Side-chain edits to a minibinder against a TnsA endonuclease domain protein

The target was a TnsA endonuclease N-terminal domain-containing protein from Methylophilaceae, or possibly one domain of it: MLSRKVVTRSGRGFRGYFPSKKLNRSVQFESLLERDAIKLFESSKEVVTYKEQPTIIYYYLDDIQKRYHPDFELVLQDGDIVHVEVKPSIHLTTIKLSVKYQAIAQSYFSRAETFVVLTENELRAGASLDLYQTLNNNNLNMGG

The starting design was an 80-residue minibinder: MTEKEKIAILLALILRMKYQRMKKRAGEENEGIVEYLAKKRLRRFARRIVDDDDDDDDDEESSILRFMLSRFQQLLRRSQ

The target's site combined a hydrophobic patch (helical Leu40 and Phe41, strand residues Val82, Val116 and Leu118) with an acidic group (Glu46, Asp78 and Asp80), and extended to Phe109 and Glu122. The binder's first helix covered the patch, its second met the acidic group, and its third formed salt bridges with target Glu122. All structures and binding effects described here were computed, not measured. Each variant was made from the current lead, initially the starting design, and compared with it.

The R21Y/R41Y/F45A variant was a poorer predicted binder. In the first helix, Tyr21 still met target Phe109 but lost the arginine's hydrogen bonds to target Thr114 and the Glu113 backbone. In the second, Tyr41 gave up a salt bridge to target Asp78, and Ala45 no longer reached target Glu46. The binder shifted, and any of these losses could have contributed.

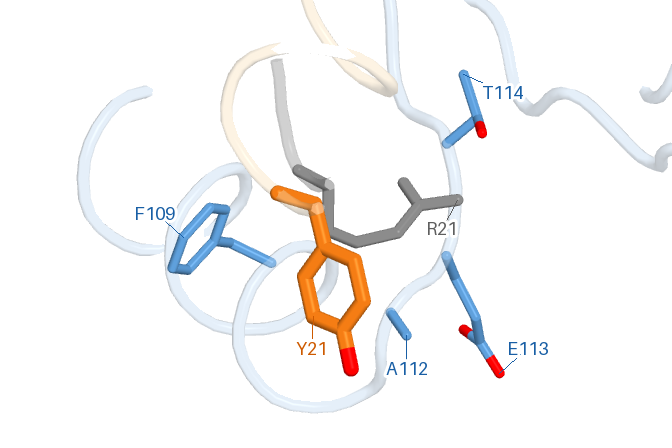
R21Y near target Phe109, Glu113 and Thr114, with the old side chain gray, the new one orange and target residues blue. The close-ups each come from a single predicted structure, whose polar contacts are dashed; the text follows the consensus of the predictions, so the two can differ.

With I14M/R41K/F45E, predicted affinity decreased sharply. The binder's Ile14, Arg41 and Phe45 had engaged target Val82, Asp78 and Glu46, respectively, but the variant could not be placed reliably. One plausible cause was repulsion between the new glutamate and target Glu46.

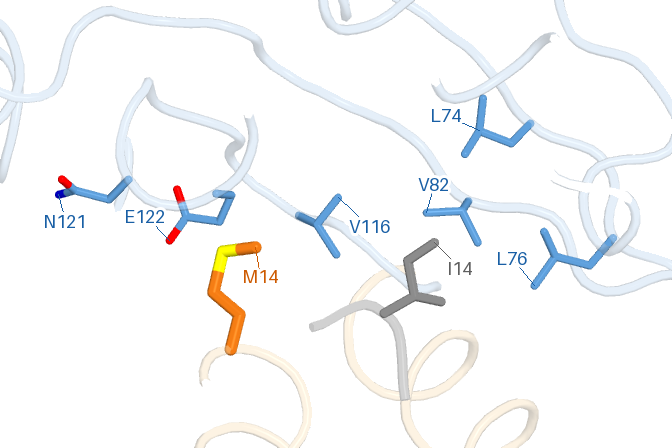
I14M overlaid on the current lead's pose, near target Leu74, Leu76, Val82 and Val116.

K18R/F45E underperformed badly in silico. Binder Lys18 had formed salt bridges with target Asp78 and Asp80, and although arginine preserved the charge, no dependable binding mode emerged. The recurrence of F45E strengthened the suspicion against an acid facing target Glu46, without isolating it.

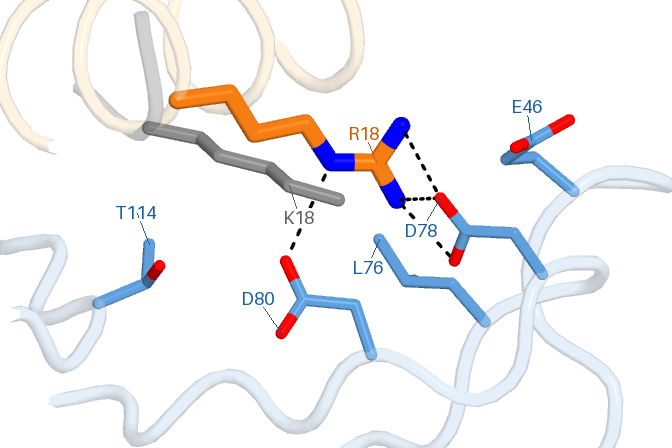
K18R beside target Asp78, Asp80 and Thr114.

The combination I7T/L13R/R71A was computed to be highly unfavorable. Binder Ile7 had rested against target Ser44 and Leu13 against target Val116, while Arg71 in the third helix had paired with target Glu122. The new contacts were uncertain, but placing a charge at the hydrophobic patch while removing a salt bridge may have been costly.

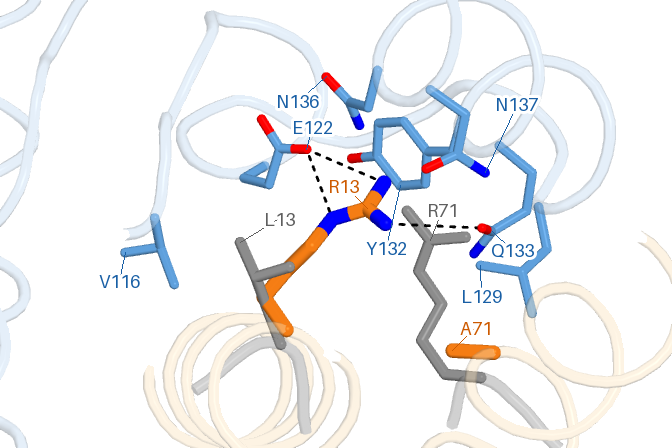
L13R and R71A with target residues including Val116 and Glu122.

After L10R/R48W/D52I, the modelled interaction became much weaker. Binder Leu10 had sat among target Leu40, Phe41 and Leu118, a nonpolar setting ill suited to arginine. The other edits removed the charges that linked binder Arg48 and Asp52 to target Glu46 and Lys45. Without a trustworthy model of the complex, these explanations remained tentative.

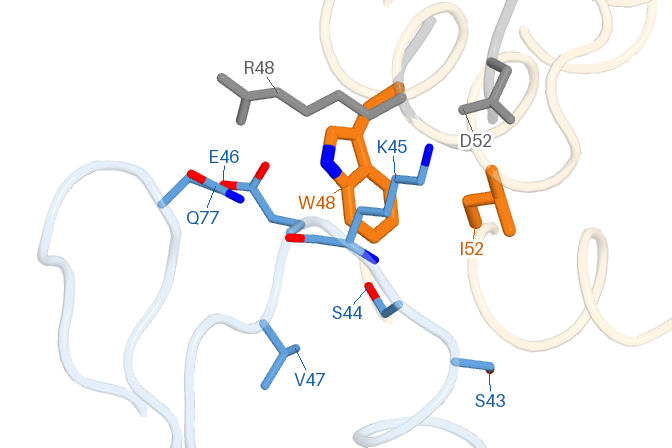
R48W and D52I overlaid on the current lead's pose, near target Lys45, Glu46 and Gln77.

Predicted affinity decreased with K6W/L10F/L13Y, all in the first helix. Trp6 kept the contact with target Leu40 and added hydrogen bonds to the target backbone at Glu122 and Leu123. Phe10 extended the leucine's reach to target Val47 and Leu74, and Tyr13 exchanged target Val116 for Leu118, Glu122 and a backbone hydrogen bond at Val117. These richer contacts did not explain the result.

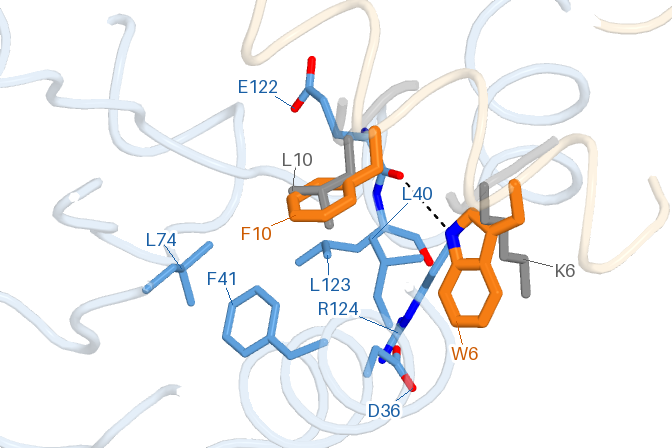
L10F and K6W among target Leu40, Phe41, Leu74, Glu122 and Leu123.

The L10M/E35L variant was a better predicted binder and became the current lead. Met10 retained the leucine's contacts with target Leu40, Phe41 and Leu118, and binder Ile14 gained one with target Val116. Position 35, in the second helix, had no lasting target contact before or after. Flexible methionine may have fitted the patch more comfortably, or Leu35 may have stabilized the binder itself.

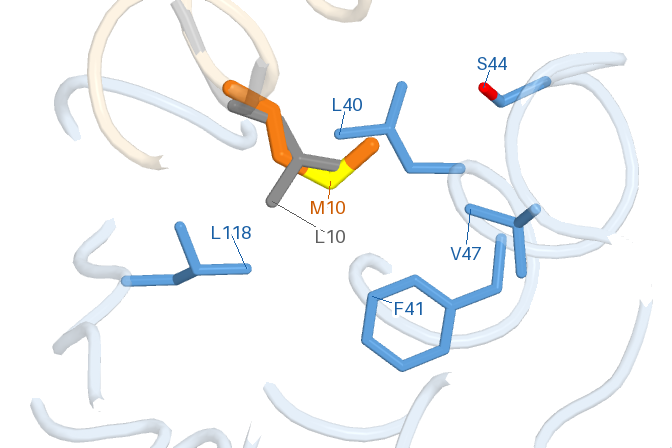
L10M with target Leu40, Phe41 and Leu118.

M17E/L65F/Q73L outperformed the current lead in silico and was carried forward. In the first helix, Glu17 lay against target Val116 as methionine had, while third-helix positions 65 and 73 stayed off the interface. The contacts offered no clear reason for the gain, though altered packing within the binder was possible.

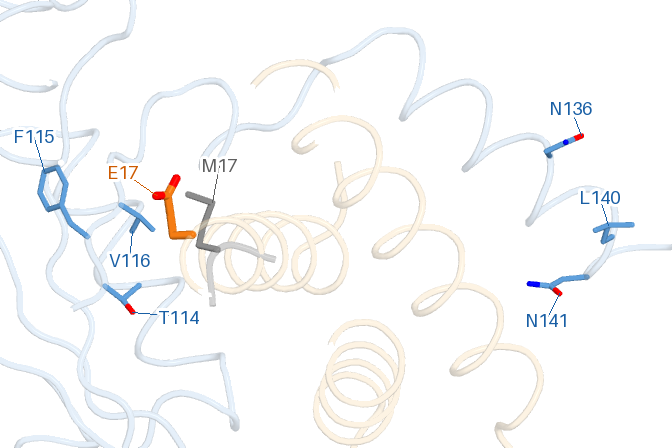
M17E near target Thr114, Phe115 and Val116.

For K6R/K18I/E31L, predicted affinity decreased steeply. Binder Lys6 had contacted target Leu40, Leu123 and Arg124, and Lys18 had paired with target Asp80 and touched Thr114. Glu31, in the binder's second helix, had no regular partner on the target. The variant's position was too uncertain to reveal what replaced these contacts.

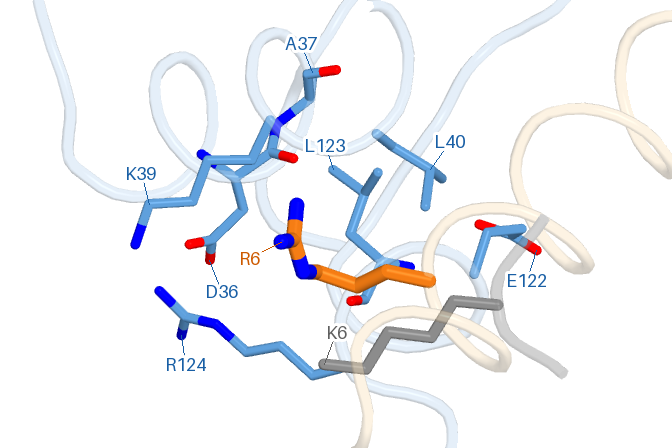
K6R overlaid on the current lead's pose, near target Leu40, Leu123 and Arg124.

For K6R/K18I/R66Q, predicted affinity increased, and this variant became the current lead. Arg6 kept the lysine's neighbors and reached target Ala125, hydrogen bonding to its backbone, a role suited to the long side chain and its guanidinium group. Ile18 touched target Asp80 without a salt bridge, and position 66 remained off the interface. The binder shifted, losing the packing of Glu3 and Asp51 against target Ser43 and Lys45. Since the preceding variant shared K6R/K18I, the contrast suggested harm from E31L, benefit from R66Q, or both.

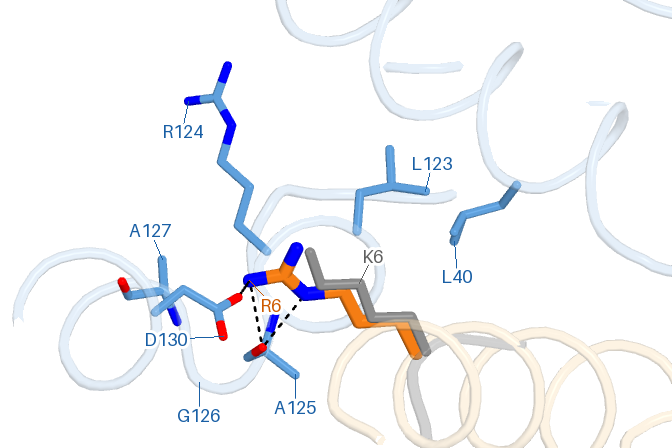
K6R with target Leu40, Leu123, Arg124 and Ala125.

R25K/L69K/L75R gave a far poorer predicted binder. Position 25 in the first helix lost its contact with target Ala112, and the binder adopted a different orientation. Third-helix positions that had been off the interface now joined it, Lys69 pairing with target Glu122 and Arg75 with the acidic group. Replacing leucines with charges may have disturbed the binder's core or drawn it into a less favorable arrangement.

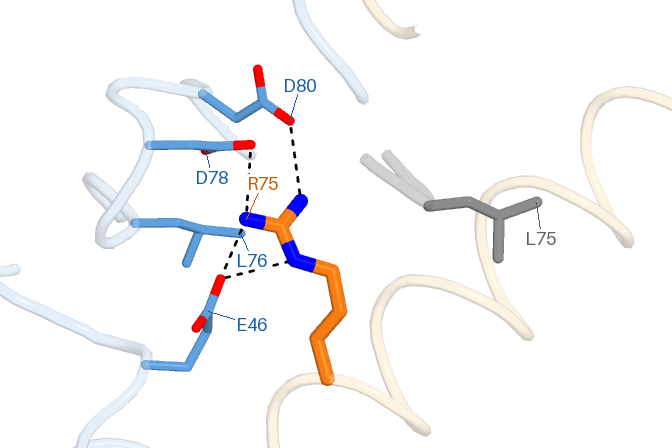
L75R near target Glu46, Asp78 and Asp80, with the old binder overlaid on the new pose.

The pair R25P/R71E made the modelled interaction far weaker. Binder Arg25 had lain against target Ala112, whereas Arg71 by now only grazed target Asn121. No reliable complex was obtained. Proline may have disrupted the first helix, and Glu71 may have been repelled by target Glu122.

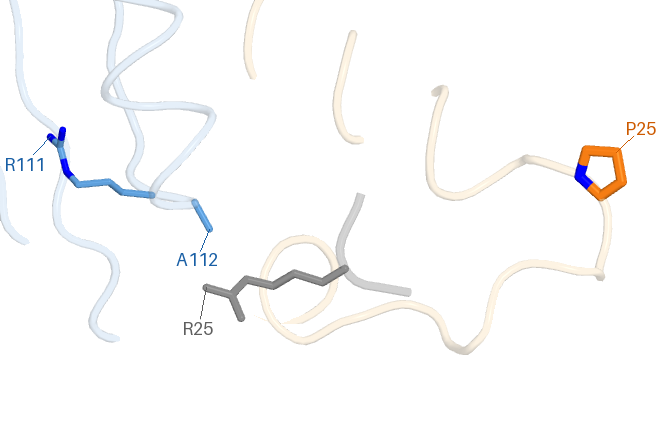
R25P overlaid on the current lead's pose, beside target Arg111 and Ala112.

I7Y/I14F/R71H underperformed by a wide margin in silico. Binder Ile7 had fitted against target Leu40, Ser43 and Ser44, and Ile14 against target Val82, while Arg71 was peripheral. Aromatic rings may have been too bulky for the isoleucine sites, although the variant's placement was too doubtful to confirm this.

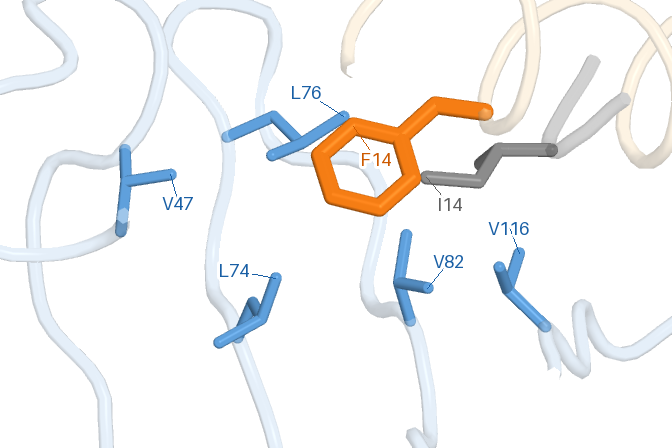
I14F among target Val47, Leu74, Leu76, Val82 and Val116.

Together, the edits I14T/D51L were computed to be strongly unfavorable. Thr14 still met target Val82 and also touched Val116, while Leu51, in a binder loop, firmed up a marginal contact with target Lys45. The binder moved, however, and its Arg6 lost both packing and hydrogen bonding with target Ala125. Burying a hydroxyl against the valines may have carried a further penalty.

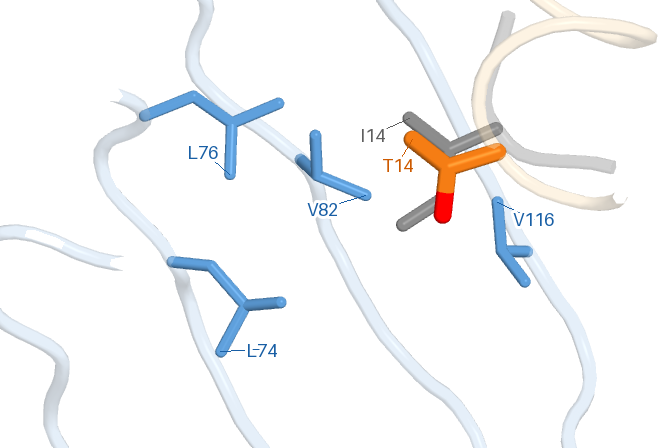
I14T with target Leu74, Leu76, Val82 and Val116.

L13A/F45I left predicted affinity essentially unchanged, and the current lead was retained. Ala13 only brushed target Val116 and Glu122, where leucine had made fuller contact, and Ile45 replaced phenylalanine against target Glu46. Binder Ile9 and Met10 gained contacts with target Ala125 and Leu123, respectively, perhaps offsetting packing lost by binder Arg6 and Arg48.

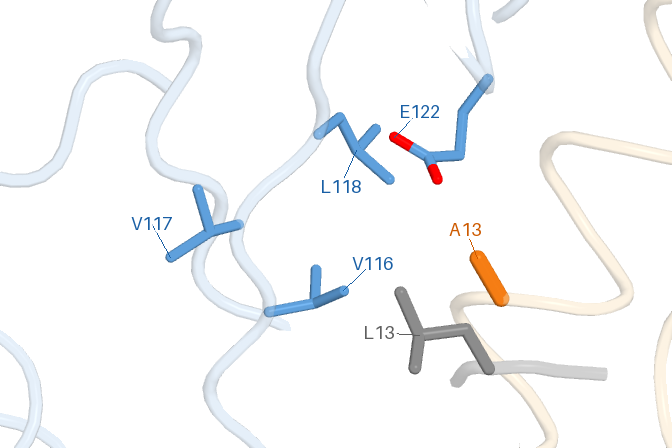
L13A near target Val116, Leu118 and Glu122.

With I9F/K24Q/D51A, the modelled interaction got weaker. Phe9 stayed against target Glu122, and Gln24 preserved the hydrogen bond to the target's Phe109 backbone while also reaching Ala112. Binder Ala51 lost a faint contact with target Lys45. The binder shifted and its Arg6 again parted from target Ala125, which may have mattered more than the local changes.

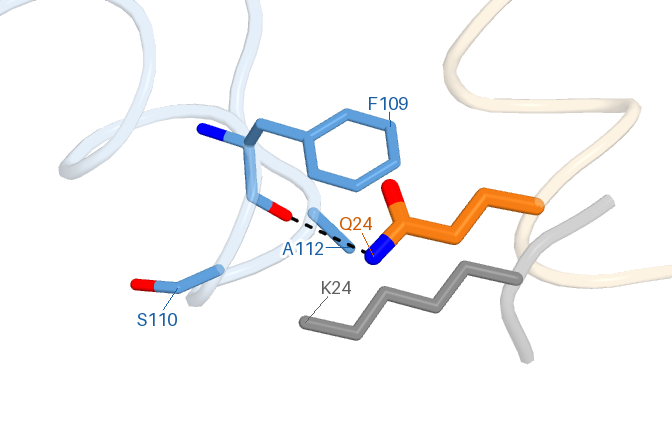
K24Q beside target Phe109, Ser110 and Ala112.

The best design overall combined L10M/E35L, M17E/L65F/Q73L and K6R/K18I/R66Q. It was a far better predicted binder than the start, with a confidently modelled interface.

Its sequence was: MTEKERIAIMLALILREIYQRMKKRAGEENEGIVLYLAKKRLRRFARRIVDDDDDDDDDEESSIFQFMLSRFLQLLRRSQ

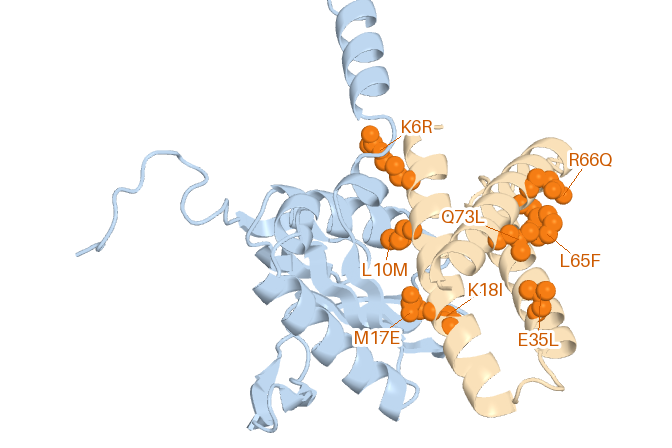
The final complex, with the target pale blue, the binder pale orange and side chains that differ from the start as orange spheres.

The predictions favored a first helix presenting nonaromatic, hydrophobic side chains to the target's patch: binder Ile7 at target Leu40, Met10 among target Leu40, Phe41 and Leu118, and Ile14 at target Val82. Long basic residues flanked this core, with binder Arg6, Arg21 and Lys24 hydrogen bonding to the target backbone at Ala125, Glu113 and Phe109, respectively. Second-helix Arg41, Arg44 and Arg48 complemented the acidic group, and the best design needed no charge at position 18. Alanine at binder position 13 and isoleucine at 45 were tolerated together.

The predictions disfavored variants with aromatic rings at binder positions 7, 10 or 14, arginine at 10 or 13, methionine or threonine at 14, glutamate at 45, proline at 25, or basic residues at 69 and 75. Because every variant combined edits, these preferences remained inferences. Overall, they pointed to a moderately sized hydrophobic core, backbone hydrogen bonds at both ends of it, and positive charge facing the target's acidic edge.